Sequence variants of a minibinder against a Bacillales diphosphokinase

The target was 2-amino-4-hydroxy-6-hydroxymethyldihydropteridine diphosphokinase from Bacillales.

Target sequence: MSVAYLGLGSNIGDRDVMLAQAIKRLNGHPSVRVTDVSPLYETDPVGYEDQPPFLNMACRIETSLAPEALLAATLTIERELGRERTVRWGPRTIDIDLLLYDNTTLNTKDLTVPHPRLMERAFVLVPLLDILDNNERDWLPGPAEGSVDAAGVRRWTSNNWPVEFGHSES

Starting binder sequence: MPEVKRFEDAEDLVEFLRENAKDVEEVEFEPNGILKGRPGIRAYVGKPDIFALAYFESEEELREFIEKHKDLWEELEELLQ

Computed backbone of the complex, before any changes:
């Protein structure tokens, strides 16, 4: 069993519903269990003037998937949720990125972990820090304090958040 | 069980898509690399069930590459309609 942190974003349609569906799909995978989900944050799009604002969040999972198999699973969920037969400029309805996978550094042609922009982007780091386990803080590639300016990242609230999945144990 | 195939040389991605054009279901250009961290092209090819990926050093390189292979993207758009 390994621990991974994923970053999720959506900026088209009912963004919080899409993010909830992505979390549900992740938790429904036989080799993946979602263990924690961050608050939602609304962020302004970078460099693309006509895009609506994003909702961004992070989640913590436990998984038996190797990093490359986890990447394939996240790409599959992205496609299933945003399926369109088209050629287009991004972004898609849902983006799911691998941020951290155990205390591992991977830099293969297929995968970079920790995520290469993790410490540079507030819309990634802010929700991640909400849920990053204290014992796992050393997995970050550098100190979190002062690494990003949180301007333009706003806590976003919804009656449907946090998401409830397979609850009722206690 | 899709395969994820990253092409170090984006020209090999183009060759792959040309060879599999009728099975291409989706192509997406990501100029900013907002969540994925790099500008890139992502395609899904239904047979043989592959996500085909290529990444670029900059948005400028991505846009130049897209323009260079405009005939392919137009062909794929027509096939997808």
């Amino acid at each position: 069993m390994s621990v991974a942190y994923l970053g999720l974003g959506s900026n088209i349609g009912d963004r919080d519903v899409m993010l909830a569906q992505a979390i549900k799909r992740l938790n429904g995978h036989p080799s993946v269990r979602v263990t924690d989900v961050s608050p939602l944050y609304e962020t302004d799009p970078v460099g693309y003037e006509d895009q609506p604002p994003f909702l961004n969040m992070a989640c913590r999972i436990e998984t038996s998937l190797a990093p490359e198999a986890l990447l394939a699973a996240t790409l599959t969920i992205e496609r299933e949720l945003g399926r369109e037969r088209t050629v287009r400029w991004g972004p898609r309805t849902i983006d799911i990125d691998l941020l951290l996978y155990d205390n591992t550094t991977l830099n293969t042609k297929d995968l970079t972990v920790p995520h290469p922009r993790l410490m540079e982007r507030a819309f990634v780091l802010v929700p991640l820090l909400d849920i990053l386990d204290n014992n796992e803080r050393d997995w970050l590639p550098g100190p979190a304090e002062g690494s990003v300016d949180a301007a333009g990242v706003r806590r976003w609230t919804s009656n449907n958040w946090p998401v409830e999945f397979g609850h009722s144990e206690s | 069980m899709p395969e994820v195939k990253r092409f170090e040389d984006a020209e090999d991605l183009v060759e792959f898509l040309r060879e599999n054009a009728k099975d291409v279901e989706e192509v997406e250009f990501e100029p900013n690399g907002i969540l994925k961290g790099r500008p890139g092209i992502r395609a899904y090819v239904g047979k043989p069930d592959i996500f085909a990926l290529a990444y670029f050093e900059s948005e400028e390189e991505l846009r130049e590459f897209i323009e260079k292979h405009k005939d392919l993207w137009e062909e794929l758009e027509e096939l997808l309609q």

All structures and outcomes described here were predicted computationally, and none was measured in the laboratory.

In round 1, Lys36→Ser/Tyr44→Asp ranked higher than the starting design and became the template. Binder loop residue 36 gave up a salt bridge with target Asp97 and only grazed target His115. Position 44, on strand 3, stayed against target Arg79, which gained a salt bridge with binder Asp49. More negative charge near this arginine may have helped, although the two mutations were not separated.

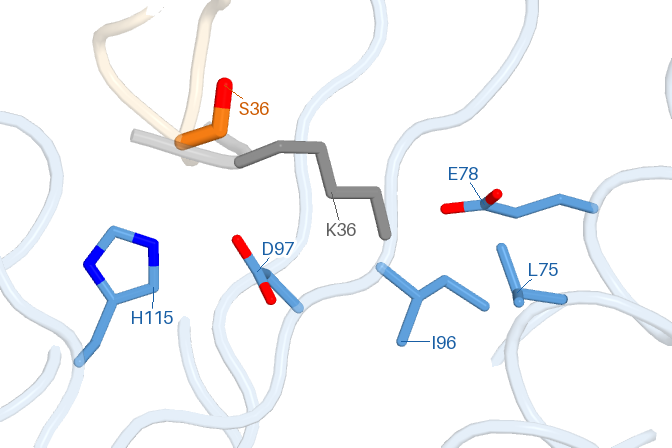
Lys36→Ser near target Asp97 and His115, with the old side chain gray, the new one orange and target residues blue. The close-ups each come from a single predicted structure, whose polar contacts are dashed; some don't hold up in repeat predictions, and the text doesn't count them.

Round 2 introduced Asn32→Met/Phe51→Tyr, which ranked lower and was dropped. Met32, in a binder loop, reached target Tyr48, whereas the asparagine had no consistent partner. On strand 4, Tyr51 hydrogen-bonded to target Arg92 but lost the phenylalanine's packing against target Thr76 and Arg79, a loss that may have outweighed the new contacts.

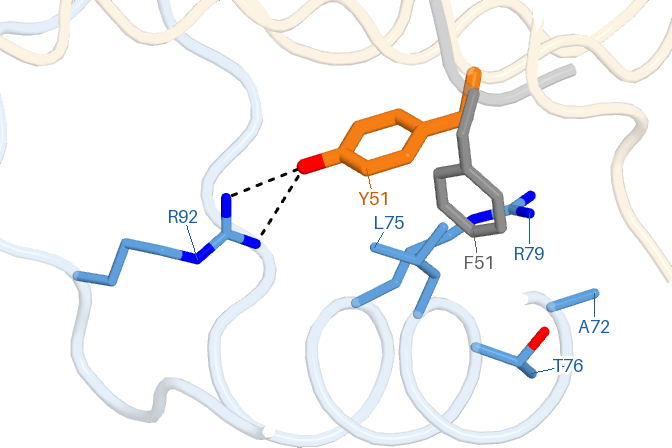
Phe51→Tyr with target Leu75, Thr76, Arg79 and Arg92.

Ser36→Thr, in round 3, left the ranking about the same, and serine was retained. The threonine's backbone hydrogen-bonded to target His115, replacing a marginal contact, but either small polar residue appeared to serve.

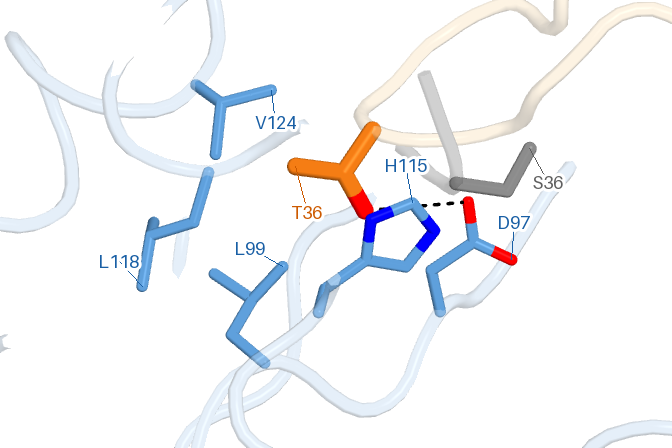
Ser36→Thr near target Asp97 and His115, with the old binder laid onto the new pose.

In round 4, Glu25→Asp/Ser36→Phe ranked level with the template and was not adopted. Shortening the acid on binder strand 2 moved its salt bridge from target Arg83 to Arg85. Phe36 merely brushed target Asp97, His115 and Arg117, suggesting that the ring found little to pack against.

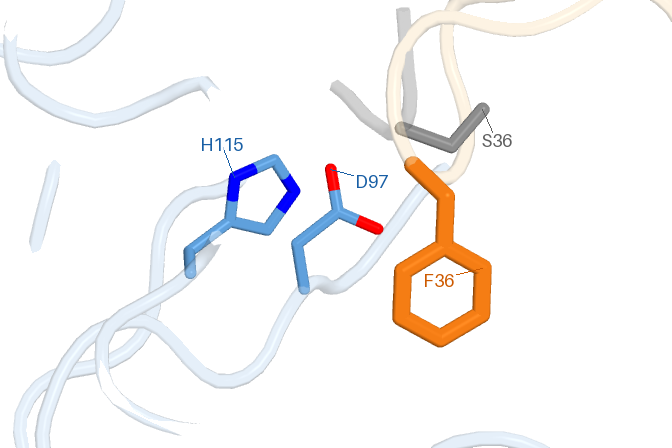
Ser36→Phe beside target Asp97 and His115.

The round 5 variant, Glu26→Tyr/Ile34→Phe, ranked higher and was carried forward. On strand 2, Glu26 had contacted target Arg83 and Glu84 and formed a salt bridge with Arg88; the tyrosine lay against target Thr86 and Arg88 instead. Loop residue Phe34 preserved the packing with target Phe123 and added a backbone hydrogen bond to target Arg121. Aromatic rings can pack well against both arginine and phenylalanine, so either mutation could have contributed.

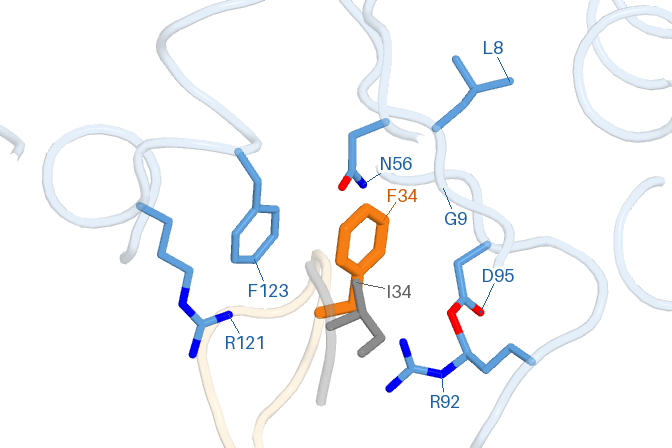
Ile34→Phe with target Asp95, Arg121 and Phe123.

In round 6, Gly33→Thr/Phe51→Tyr ranked far lower, leaving the template unchanged. Binder loop residue 33 lost its backbone hydrogen bond to target Arg121, perhaps because threonine permits fewer backbone conformations than glycine. Tyr51 again traded packing on target Thr76 and Arg79 for a hydrogen bond to Arg92, while binder Tyr26 came away from target Thr86 and Arg88.

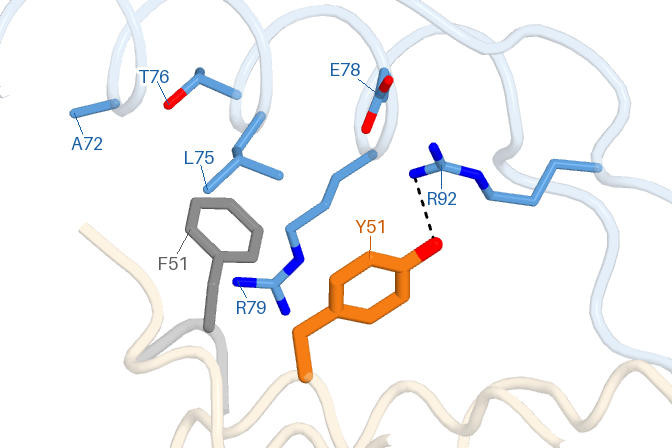
Phe51→Tyr among target Leu75, Thr76, Glu78, Arg79 and Arg92.

Round 7 tested Phe34→Glu/Arg42→Tyr, which ranked far lower and was discarded. The variant could not be placed reliably on the target, so its contacts were unknown. In the template, Phe34 had rested on target Phe123, and Arg42, on strand 3, had engaged target Leu75 and formed a salt bridge with Glu78. Removing the ring, the positive charge or both plausibly undermined the interface.

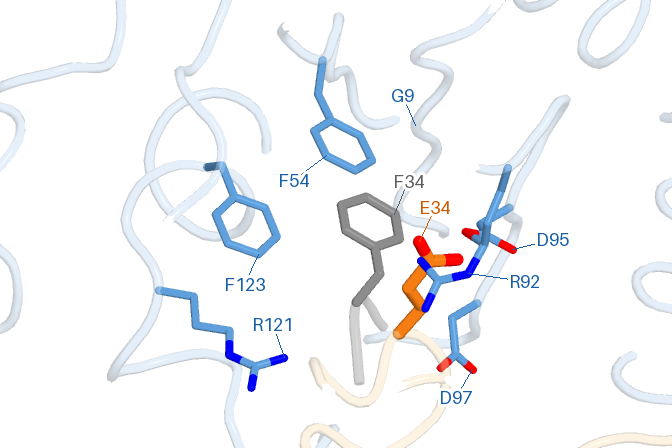
Phe34→Glu near target Arg121 and Phe123, with the variant laid onto the earlier design's pose.

With Leu35→Trp/Leu76→Ile in round 8, the ranking was essentially unchanged and the template stood. Binder loop residue 35 left target Gly7, Asp95 and His115 for a largely hydrophobic patch including Leu70, Leu71, Leu98 and Leu111. Ile76, on binder helix 2, made fuller contact with target Val87. The contacts did not explain why this added packing brought no benefit.

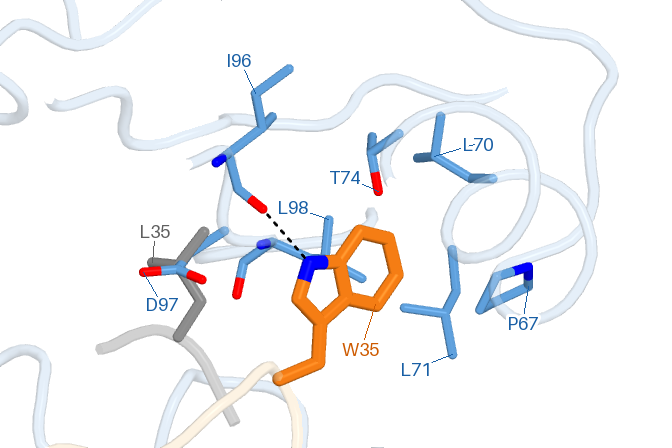
Leu35→Trp near target Leu70, Leu71 and Leu98, with the old binder laid onto the new pose.

In round 9, Phe51→Tyr alone ranked far lower and was rejected. The ring still met target Leu75 but no longer Thr76 or Arg79, and its hydroxyl gained no hydrogen bond to the target. All three variants containing Tyr51 lost this packing and ranked lower, suggesting that this face of the target helix accommodated a plain nonpolar ring better than one bearing a hydroxyl.

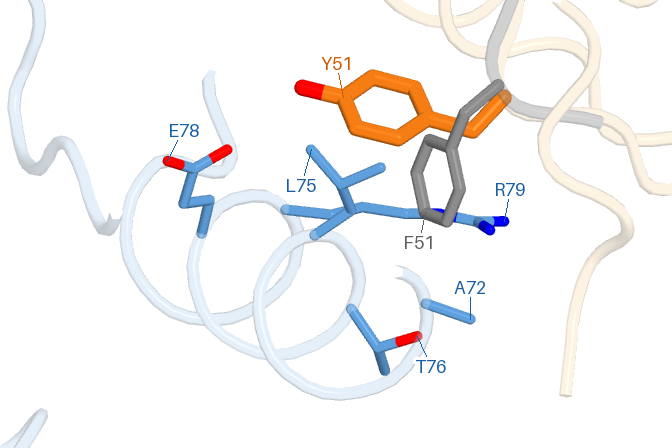
Phe51→Tyr beside target Ala72, Leu75, Thr76 and Arg79.

Round 10 combined Arg63→Glu/Leu80→Lys on binder helix 2; the pair ranked lower and was not kept. Arg63 had hydrogen-bonded to target Tyr48 and lain against both it and Trp89, whereas glutamate, a poorer partner for aromatic faces, made no lasting contact. Lys80 retained leucine's contact with target Arg85 but not Thr86. Binder Pro31 also lost its packing on target Trp89.

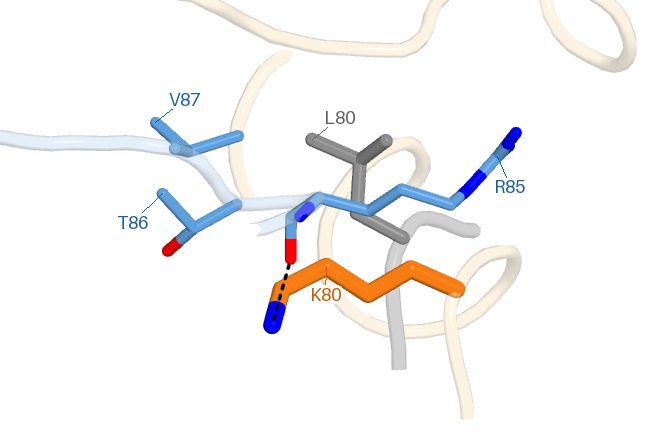
Leu80→Lys with target Arg85, Thr86 and Val87.

Gly37→Arg, in round 11, ranked on a par with the template and was set aside. This binder loop position exchanged a backbone hydrogen bond to target Arg117 for packing against target His115, apparently an even trade.

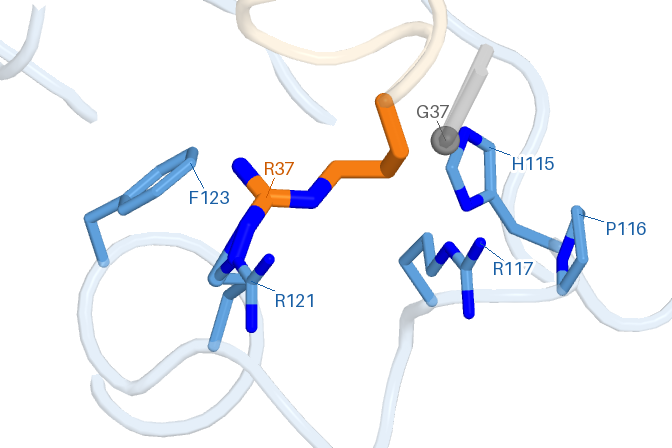
Gly37→Arg near target His115, Pro116 and Arg117.

In round 12, Glu28→Asp/Glu30→Tyr ranked lower, so both glutamates were retained on strand 2. Each had sat near the like charge of target Asp95. Asp28 formed a salt bridge with target Arg92 and packed against Gly90 and Pro91, while Tyr30 only skimmed that arginine. However, binder Val27 lost its backbone pairing with target Thr86 and its packing on Val87. Disturbing this pairing may have cost more than the better charge match returned.

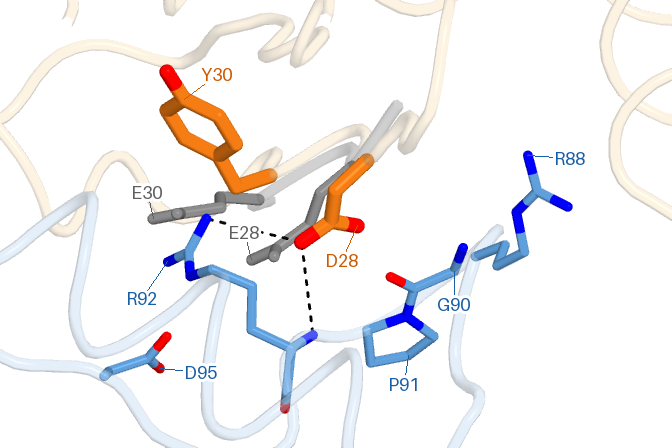
Glu28→Asp/Glu30→Tyr with target Gly90, Pro91, Arg92 and Asp95.

Round 13 tested Arg6→Thr, which ranked higher and became the template. On binder strand 1, both residues packed against target Lys109 and Asp110, but threonine hydrogen-bonded to Asp110 where arginine had bonded to the Lys109 backbone. Binder Glu8 also came into contact with target Lys109. A short, neutral hydroxyl side chain may have suited this loop by engaging the aspartate without placing positive charge beside the lysine.

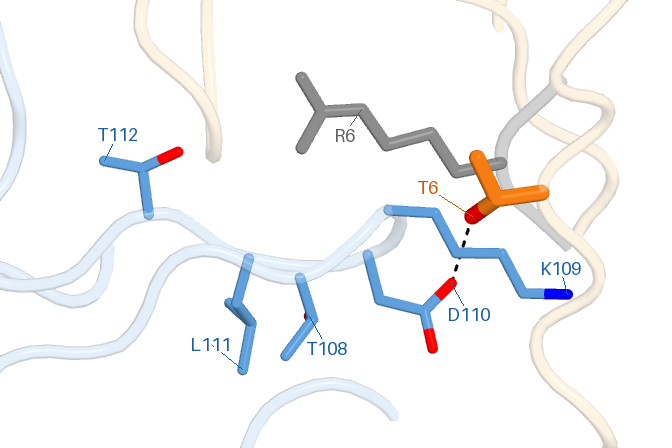
Arg6→Thr beside target Lys109, Asp110 and Thr112.

In round 14, Thr6→Gln ranked lower, and threonine stayed. Glutamine still touched target Asp110 but lost the hydrogen bond to it and the packing on target Lys109. Being neutral and polar therefore seemed insufficient, and threonine's compact shape probably mattered too.

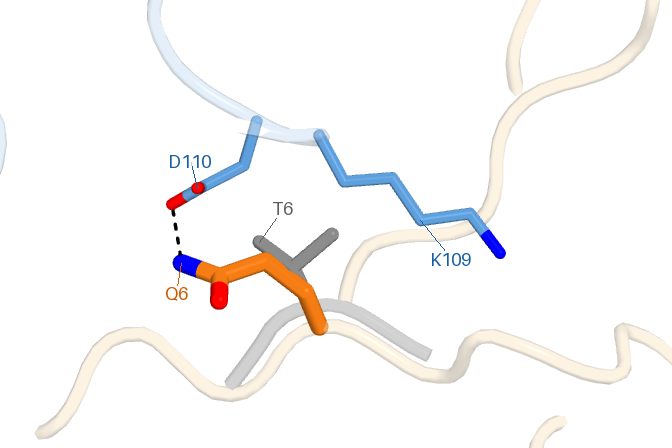
Thr6→Gln with target Lys109 and Asp110.

The round 15 pair, Met1→Glu/Asp44→Tyr, ranked lower and was not carried forward. At the binder's N terminus, methionine had covered target Ala69 and Ala72, a nonpolar surface that glutamate did not hold. Tyr44 packed against target Arg79 more fully than aspartate had, but binder Tyr26 shifted from target Thr86 and Arg88 to Arg79, and binder Phe29 lost its backbone bond with target Gly90. Either mutation could have been responsible.

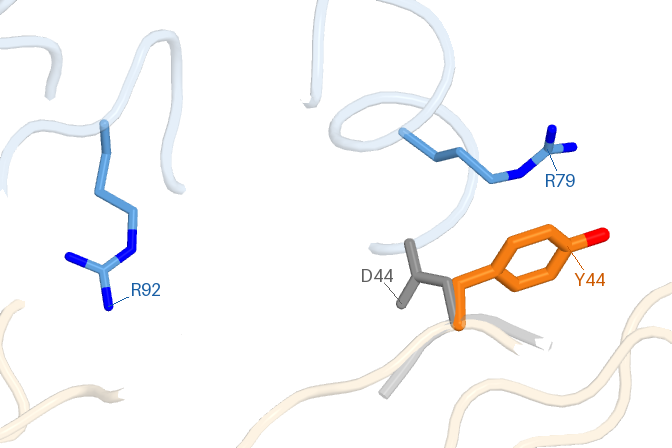
Asp44→Tyr near target Arg79 and Arg92.

In round 16, Tyr26→Asp/Pro31→Met ranked lower, and the template was kept. Asp26 replaced the ring's packing on target Thr86 and Arg88 with salt bridges to Arg88 and Arg92. Met31, like proline, contacted target Tyr48 and Trp89. As in round 5, the design with tyrosine at position 26 outranked the one with an acid, although losing proline's rigidity in the binder loop could also have mattered.

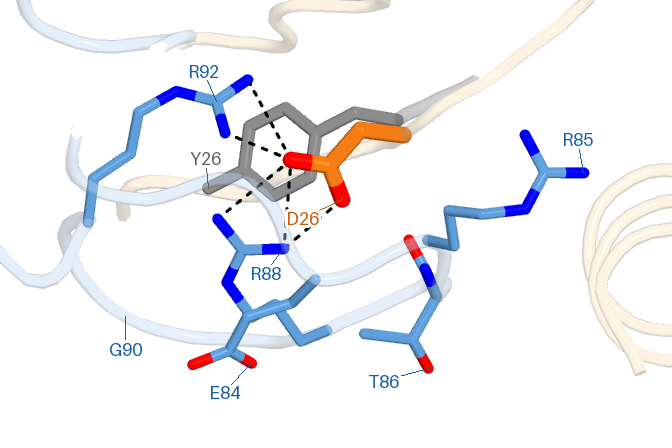
Tyr26→Asp with target Thr86, Arg88 and Arg92.

The best design overall was the round 13 template, which carried Arg6→Thr/Glu26→Tyr/Ile34→Phe/Lys36→Ser/Tyr44→Asp. It ranked far higher than the starting design, and its interface was predicted with confidence.

Final binder sequence: MPEVKTFEDAEDLVEFLRENAKDVEYVEFEPNGFLSGRPGIRADVGKPDIFALAYFESEEELREFIEKHKDLWEELEELLQ

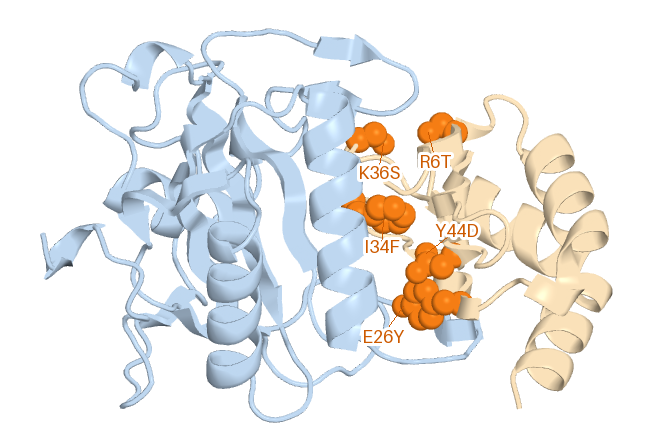
The whole final complex, with the target pale blue, the binder pale orange and side chains that differ from the start as orange spheres.

The predictions favored a binder whose strand 2 paired, through the backbones of Val27 and Phe29, with target Thr86, Arg88 and Gly90, while binder Pro31, Arg63 and Ile66 gathered around target Trp89. The target helix spanning Ala69 to Arg79 was met by nonpolar binder residues Met1, Val4 and Phe51, with binder Arg42 and Asp49 complementing target Glu78 and Arg79. Single mutations supported phenylalanine over tyrosine at binder position 51, and threonine over arginine or glutamine at 6. Support for aromatic rings at 26 and 34 and aspartate at 44 came only from paired mutations, and Phe34 no longer packed on target Phe123 in the final model. Binder positions 35 to 37 tolerated varied side chains.

The predictions most clearly disfavored a ring hydroxyl at binder position 51. With less certainty, they also disfavored acids at 1, 26, 34 and 63, lysine at 80, replacement of Gly33 or Arg42, and new salt bridges gained at the expense of backbone pairing.